# Editing a minibinder against a GAF domain-containing protein

The target is a GAF domain-containing protein from Micromonosporaceae.

Target sequence: MADQLATATDLALLPGVDPDLPEDTKALLIECATAVVQAVCGGQRIVQVVNDQVVIDLDGHDVGAYLRLPQRPVTAVATVLVGSSPVTDWSAQLSRGRLWRPSGWRSTLLGYPLSQPSGVTVTYTHGYPTGDQRLQLARSAVLSLAAGAASGSLGVAREQIDDYSVQYEAMAARMEASPFLMGRLRGQYGRPARSARLVAPQ

Starting binder: SLKEEIVEELKKLTKEIPEEDQYAKDEAKDALEMAENAAKMDDDDEMAKADLKNAAKDLEDAVDEYPDLLNKFKEKVEEFLQ

Folding the sequences together gives this model.
Amino acid sequence: MADQLATATDLALLPGVDPDLPEDTKALLIECATAVVQAVCGGQRIVQVVNDQVVIDLDGHDVGAYLRLPQRPVTAVATVLVGSSPVTDWSAQLSRGRLWRPSGWRSTLLGYPLSQPSGVTVTYTHGYPTGDQRLQLARSAVLSLAAGAASGSLGVAREQIDDYSVQYEAMAARMEASPFLMGRLRGQYGRPARSARLVAPQ
Amino acid sequence: SLKEEIVEELKKLTKEIPEEDQYAKDEAKDALEMAENAAKMDDDDEMAKADLKNAAKDLEDAVDEYPDLLNKFKEKVEEFLQ
């Protein structure tokens, strides 16, 4: 199910990448760079996920007529459950990545709101399909980070090249030192997660 | 009404975001639509209050490079929620 922004094969073709690196090492560097790019973009997957399922927890949150979907762009919404009950009285605003339900998103019984917490389970398709030109910026960023790690230019000791946490921190630091690229990634792909706002000190 | 004032502040905010910041523009337009729908509802409607509060939260990170634009909008939302 996991389409990739870039592959170990892509990395191996770049100039300056050690030809003796093991395949497992190249795959780890791609995985790590992908995680960094996705994190910079607010947790966006960017590459397409078909019929991804999410449970949006309503407990402790304000509940209105709109429900924001966490991944973008949205291309299809297949099913929506309020609690365990399928509902069809909603409209998808795909270009805005949200659902509208005039009766609201709380579970009810005989028209009265239920007192216990409920979630909304949404099955939807998001992201750009493999081969889409809009993936090129994200793909370039992943390859740039992975190539830096593969060539030793991020300052990670060779003995630690297979340490995911060390590589993640080095790649994240490289990204923080590249504010122009980070701004372009966030502008093209970013969507802040609602839950991140709920934990921020105010 | 206070909700109509919130709508007017969002219209101003949307116009003042630079055209090249498409992400901030899109988030502001989304918040404006939510506020326009909330303005059609009763002032004590809990869904309208929730949608406005969520619109403010949605905008906060998206326009953090323009903090002065958010101030009046957030003040009006807080006043309405009183």

All structures and binding outcomes here are computed predictions, not measurements.

## Design 1

Problem: The starting binder is the first reference. On its helix 2, Asp30 forms a salt bridge with target Arg96, and Asp30 and Glu33 both contact target Arg96 and Arg98. Should Asp30Asn and Glu33Arg go into affinity maturation?

Solution: No; predicted binding falls sharply. No reliable pose emerges. Neutralizing one acid and reversing the other probably spoils the charge match with these arginines.

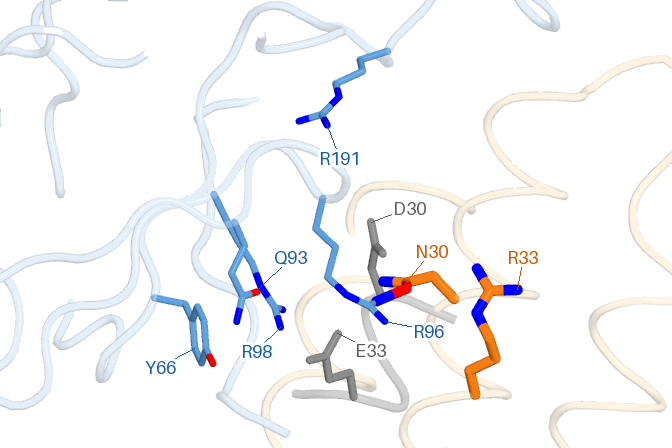
Asp30Asn and Glu33Arg, with old side chains gray, new ones orange, and target residues including Arg96 and Arg98 blue. The close-ups each come from a single predicted structure, whose polar contacts are dashed; only those that persist from model to model count as bonds in the text.

## Design 2

Problem: Binder Asp61, on helix 3, rests against target Pro192. Does Asp61Glu hurt binding?

Solution: No, predicted binding is essentially unchanged, and the reference stays. The longer acid only grazes target Pro192 and Ala193, suggesting that the original packing contributes little.

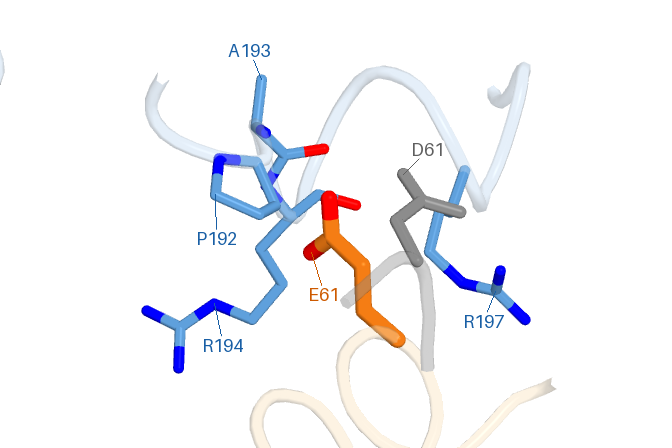
Asp61Glu beside target Pro192, Ala193 and Arg194.

## Design 3

Problem: Binder Lys29 (helix 2) brushes target Arg96. Binder Asp51 (helix 3) lies against target Gly64 and Tyr66 and hydrogen-bonds to the intervening Ala65 backbone. Would Lys29Phe with Asp51Gly bind any differently from the reference?

Solution: Yes, far more weakly by prediction, with no dependable pose. Glycine removes the hydrogen-bonding side chain and may loosen the helix, though the phenylalanine could also contribute.

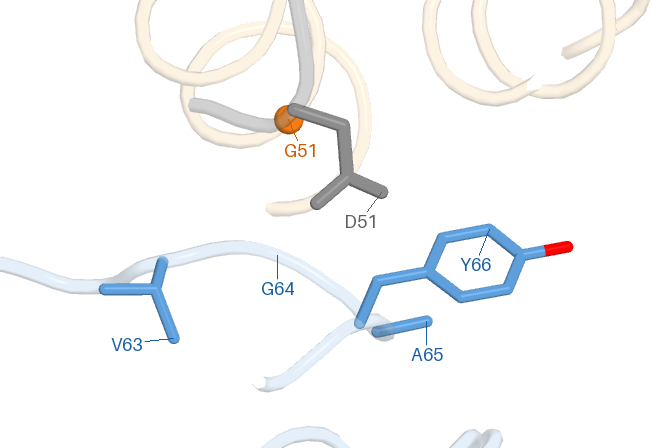
Asp51Gly beside target Gly64, Ala65 and Tyr66.

## Design 4

Problem: Binder Met47, on helix 3, contacts target loop residues Gly64 and Ser103. Does Met47Leu leave the target bound more firmly?

Solution: Yes, more firmly in the prediction, and this becomes the reference. Leucine sits against target Gly64 and Gly104, although binder Asp58 loses its salt bridge to target Arg194. A shorter, less flexible hydrophobic side chain may fit better against the backbone that glycines leave exposed.

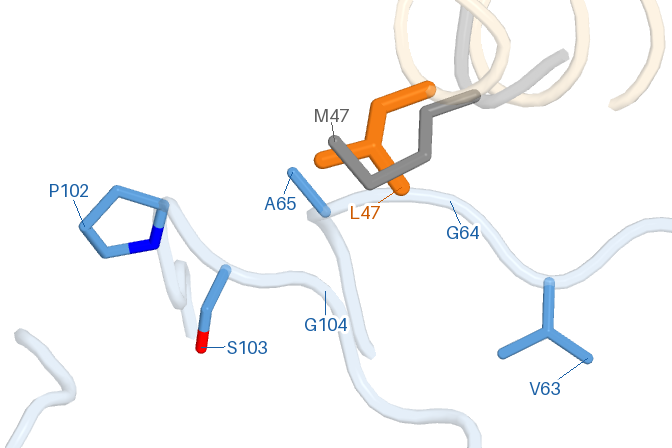
Met47Leu beside target Gly64, Ser103 and Gly104.

## Design 5

Problem: Binder Met34 (helix 2) leans on target Tyr66 and Arg98, while binder Asp61 skims target Pro192 and Arg194. Would Met34Gln with Asp61Glu likely compromise the binder's hold?

Solution: Yes, the predicted hold weakens. Glutamine retains only target Tyr66, and glutamate grazes target Ala193 and Arg194. Since Asp61Glu alone is neutral in Design 2, the likelier cause is putting a polar amide where methionine covers an aromatic ring.

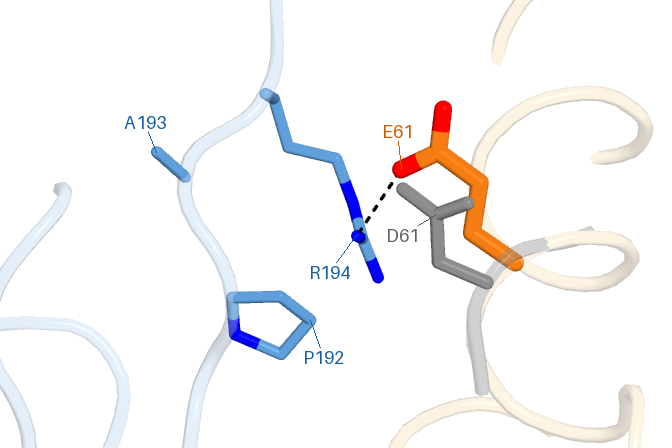
Asp61Glu near target Pro192, Ala193 and Arg194.

## Design 6

Problem: Binder Glu27 (helix 2) forms a salt bridge with target Arg68, and binder Leu47 contacts target Gly64 and Gly104. Should Glu27Leu and Leu47Ser be carried forward?

Solution: No; they undermine predicted binding. Binder Leu27 cannot keep the bridge. Binder Ser47 hydrogen-bonds to the target's Ala65 backbone but leaves Gly104, and binder Lys53 loses its bridge to target Asp62. Lost charge pairing and packing probably outweigh the new bond.

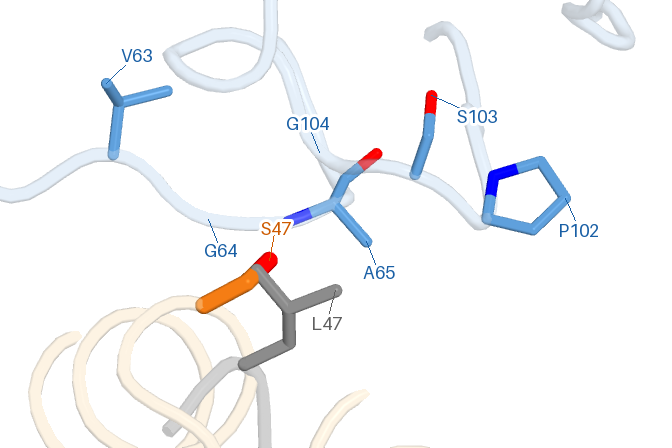
Leu47Ser beside target Gly64, Ala65 and Gly104.

## Design 7

Problem: Binder Asp51 nestles against target Gly64, Ala65 and Tyr66, while binder Asp61 lightly touches target Pro192 and Arg194. Do Asp51Glu and Asp61Glu hurt binding?

Solution: Yes, predicted binding suffers greatly. Binder Glu51 still hydrogen-bonds to the target backbone, and binder Glu61 brushes target Arg191, but the binder's Tyr23, Leu47 and Ala50 each lose some packing. Given Design 2, extra length at position 51 is the likelier problem, perhaps nudging the binder out of place.

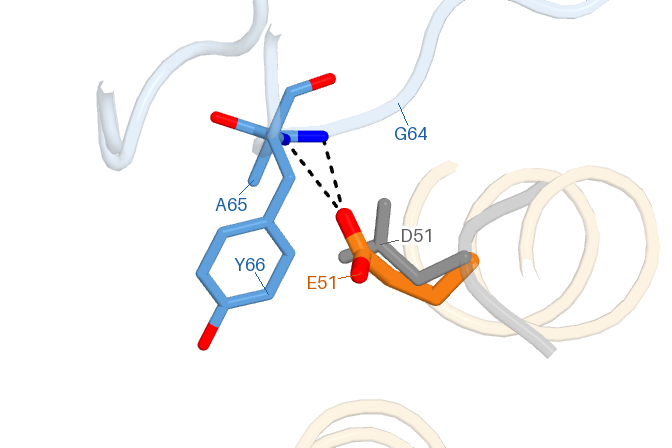
Asp51Glu beside target Gly64, Ala65 and Tyr66.

## Design 8

Problem: Binder Glu27 pairs with target Arg68, and binder Asp51 hydrogen-bonds to the target's Ala65 backbone. Would Glu27Gly with Asp51Arg change how strongly the binder holds?

Solution: Yes, modelled binding is much weaker, and no trustworthy pose is found. Glycine cannot form a salt bridge, while arginine is probably too bulky and cannot replace aspartate as a hydrogen-bond acceptor.

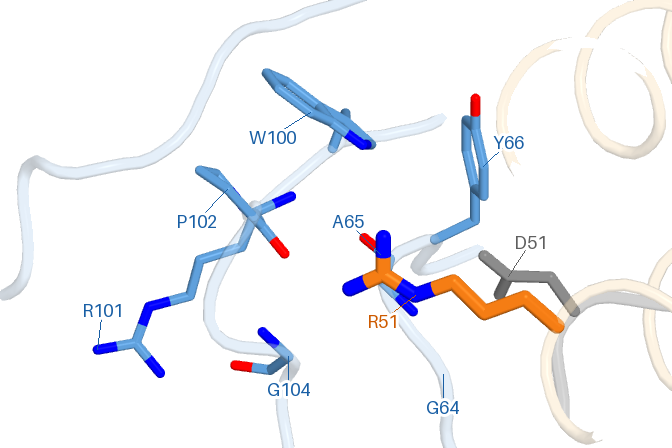
Asp51Arg, laid onto the earlier design's pose, near target Gly64, Ala65 and Tyr66.

## Design 9

Problem: On binder helix 3, Leu47 contacts target Gly64 and Gly104, and Lys53 forms a salt bridge with target Asp62. Do Leu47Val and Lys53Arg leave the target bound more firmly?

Solution: Yes, predicted binding is firmer, making this the reference. Valine adds contact with target Ala65, and arginine keeps the bridge. Target Arg191 gains a backbone hydrogen bond with binder Ala62 and a salt bridge with binder Glu65. These additions may explain the gain, but neither edit is isolated.

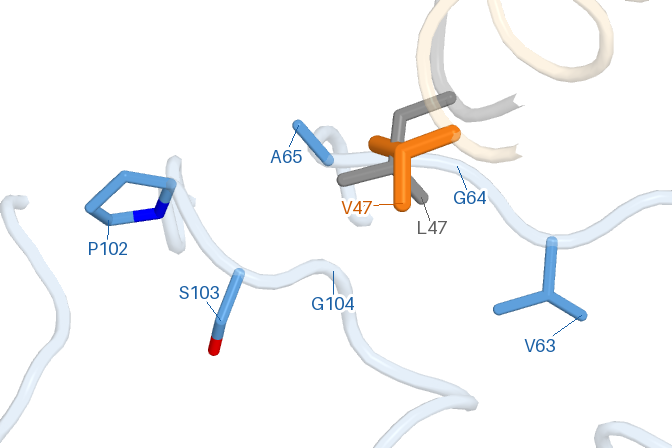
Leu47Val beside target Gly64, Ala65 and Gly104.

## Design 10

Problem: Binder Tyr23 (helix 2) lies across target Gly187, Gly190 and Arg191, and binder Val63 (helix 3) just reaches that arginine. Would Tyr23Gln with Val63Ser likely compromise the hold?

Solution: Yes, the computed hold loosens. Glutamine meets target Pro192 and the Arg186 backbone, while serine makes no lasting contact. The pose shifts, breaking salt bridges to target Arg72 and Arg191. The aromatic ring may help seat the binder, though serine could also unsettle helix 3.

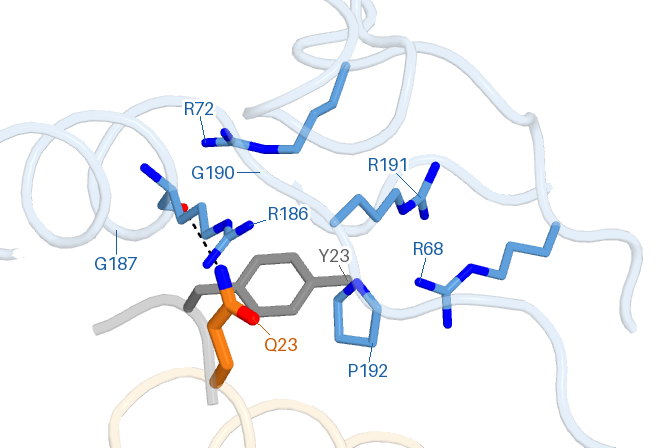
Tyr23Gln near target Arg186, Gly187, Arg191 and Pro192.

## Design 11

Problem: Binder Ala24 (helix 2) and Leu70 (helix 4) graze target Arg191 and Arg194, respectively. Should Ala24Leu and Leu70Phe go into affinity maturation?

Solution: No; they are predicted to weaken binding. Neither new residue steadily touches the target, and binder Glu65 loses its bridge to target Arg191. The added bulk may act indirectly, by disturbing the binder's own packing.

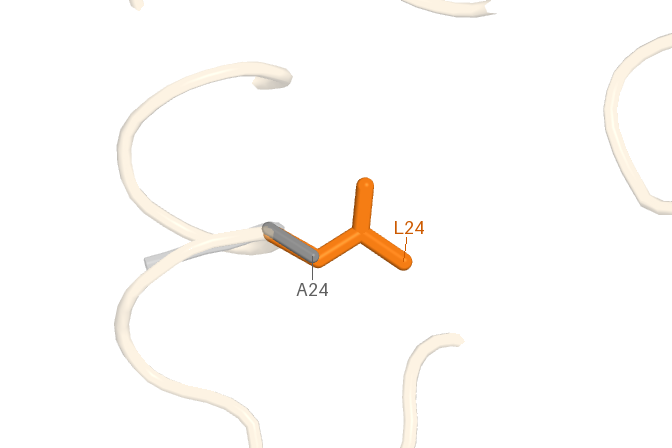
Ala24Leu, with the old binder laid onto the new pose and no target residue close enough to draw.

## Design 12

Problem: Binder Glu16 (helix 1) has no persistent target contact, while binder Arg53 pairs with target Asp62. Do Glu16Met and Arg53Lys hurt binding?

Solution: No, predicted binding is about the same, and the reference stays. Methionine remains off the interface. Lysine touches target Asp62 without the salt bridge, and binder Tyr23 gains a backbone hydrogen bond with target Gly187. Arginine therefore seems not to be essential here.

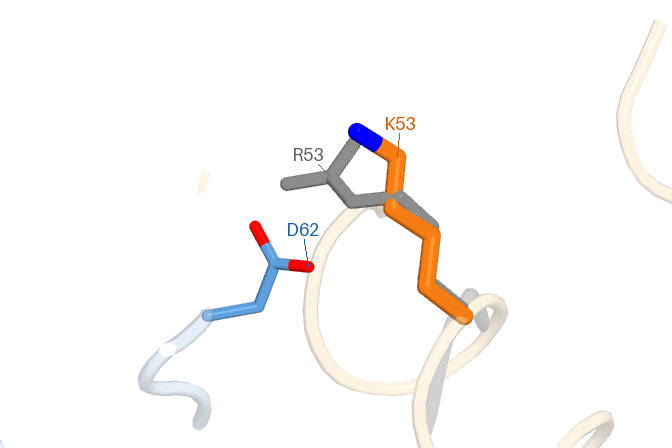
Arg53Lys beside target Asp62.

## Design 13

Problem: On binder helix 3, Asp51 fits against target Gly64, Ala65 and Tyr66, and Ala62 hydrogen-bonds through its backbone to target Arg191. Would Asp51Glu with Ala62Arg bind any differently from the reference?

Solution: Yes, it is expected to bind far more weakly. Glutamate keeps the hydrogen bond to target Ala65, but binder Val47 leaves target Gly104, echoing Design 7. Binder Arg62 presses against the likewise positive target Arg68. Excess length and repulsion may both contribute.

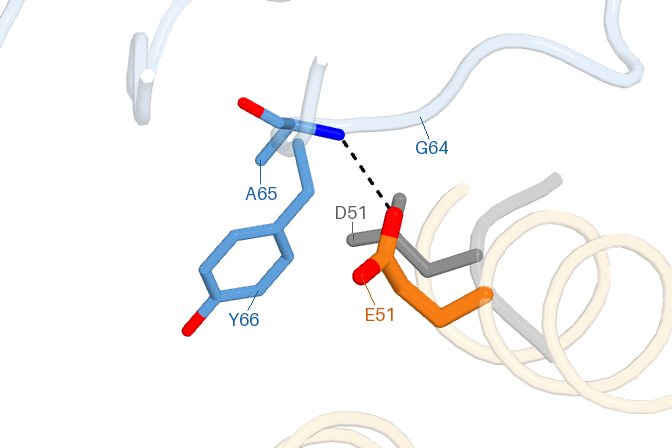
Asp51Glu near target Gly64, Ala65 and Tyr66.

## Design 14

Problem: Binder Ala31 (helix 2) makes no regular target contact, and binder Val47 touches target Gly64, Ala65 and Gly104. Do Ala31Leu and Val47Leu leave the target held more firmly?

Solution: Yes, the predicted hold is firmer, and this becomes the reference. Binder Leu47 contacts both glycines, while Leu31 stays off the interface. The binder's Asp30 gains a bridge to target Arg98, its Asp51 a bond to the target's Tyr66 backbone, and its Asp58 contact with target Arg68, though some helix 2 contacts disappear. Binder Leu31 may adjust helix packing, but its effect is not isolated.

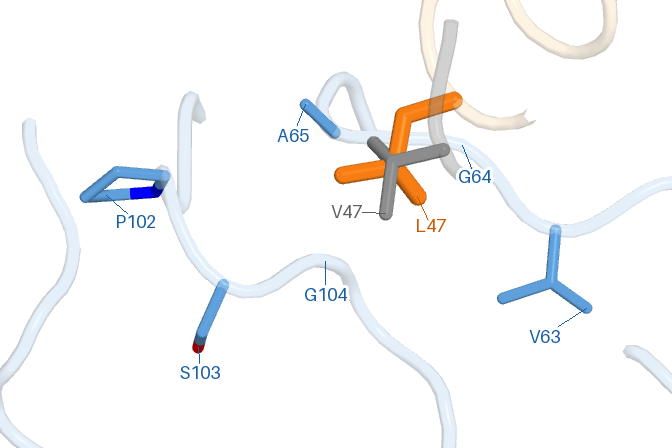
Val47Leu beside target Gly64, Ala65 and Gly104.

## Design 15

Problem: Binder Gln22 (helix 2) and Ala62 hydrogen-bond through their backbones to target Gly187 and Arg191, respectively. Would Gln22Leu with Ala62Tyr likely compromise the hold?

Solution: Yes, modelled binding weakens. Tyrosine keeps its backbone bond, but leucine merely brushes target Gly187. The binder also loses its Asp30 bridge to target Arg98 and its Asp58 packing against target Arg68. These losses seem to outweigh contacts gained elsewhere.

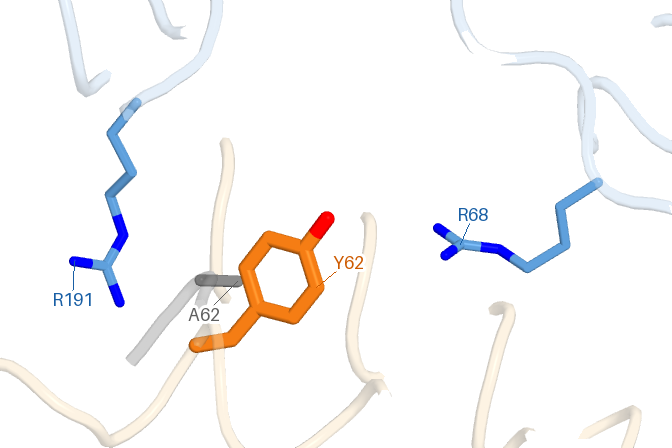
Ala62Tyr beside target Arg68 and Arg191.

## Design 16

Problem: Binder Asp58, on helix 3, lies against target Arg68 in a salt bridge. Should Asp58Gln be carried forward?

Solution: No; it lowers predicted affinity. Glutamine offers that arginine only a hydrogen bond, and binder Asp30 loses its bridge to target Arg98. This single edit suggests that a neutral amide cannot fully replace the short acid.

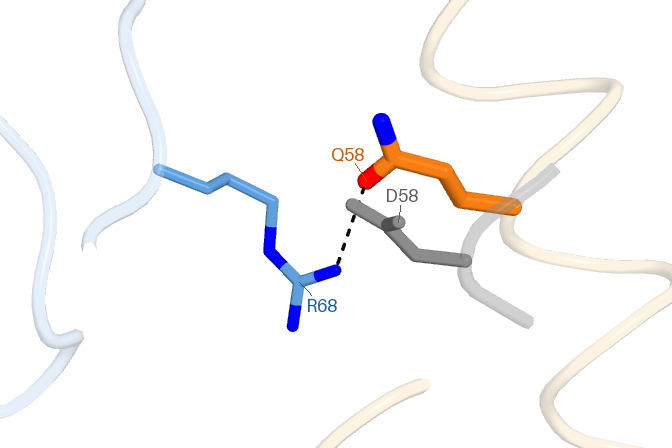
Asp58Gln beside target Arg68.

## Design 17

Problem: Binder Leu47 contacts target Gly64 and Gly104. Binder Asp61 rests on target Ala193 and Arg194, hydrogen-bonding to the latter's backbone. Do Leu47Ile and Asp61Asn hurt binding?

Solution: No, computed binding is essentially unchanged, and the reference stays. Isoleucine contacts target Gly64 and Ala65, while asparagine skims target Arg191, Ala193 and Arg194. Both positions appear to tolerate conservative changes.

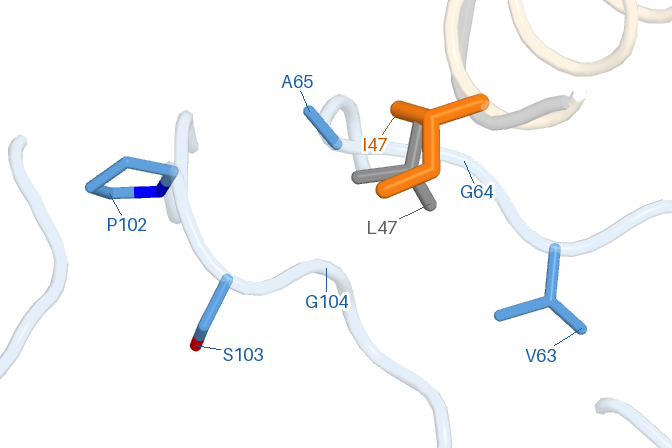
Leu47Ile beside target Gly64, Ala65 and Gly104.

## What the target wants from a binder

Design 14 is the best overall. It carries Ala31Leu, Met47Leu and Lys53Arg, and its predicted binding is far better than the starting binder's.

Final binder: SLKEEIVEELKKLTKEIPEEDQYAKDEAKDLLEMAENAAKMDDDDELAKADLRNAAKDLEDAVDEYPDLLNKFKEKVEEFLQ

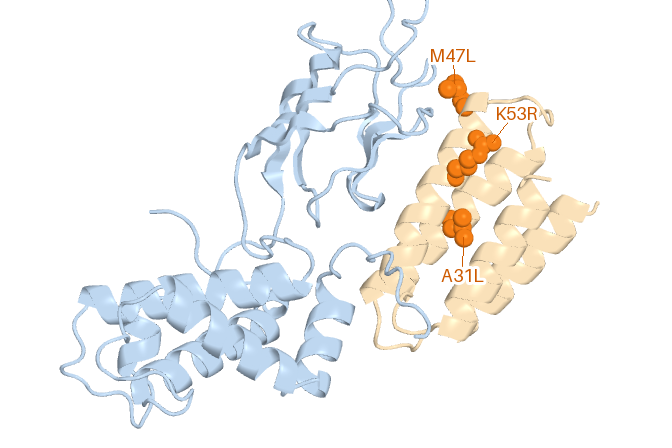
The final complex, with the target pale blue, the binder pale orange, and side chains that differ from the start as orange spheres.

The predictions favor an acidic face against this arginine-rich site. Binder Asp30 and Glu33 meet the target's Arg96 and Arg98 patch, while binder Glu27 and Asp58 meet target Arg68. Target Asp62 calls for the opposite charge, supplied by binder Lys57 and by arginine or lysine at 53.

At binder position 51, they favor aspartate, a short acid that bonds to the target backbone. Every design replacing it fares far worse, even with glutamate, although each carries a second edit. They also favor a branched hydrophobic residue at binder position 47 against the target's glycines, and appear to favor binder Met34 over target Tyr66 and binder Tyr23 across target Gly187 and Gly190. Binder Leu31 may help indirectly, and position 61 tolerates modest changes.

By these predictions, avoid removing or reversing the acids at binder positions 27, 30, 33 and 58, resizing its Asp51, or swapping its packing residues for serine or glutamine. Treat added bulk at binder positions 24, 62 and 70 with caution, especially a positive charge that lands beside target Arg68.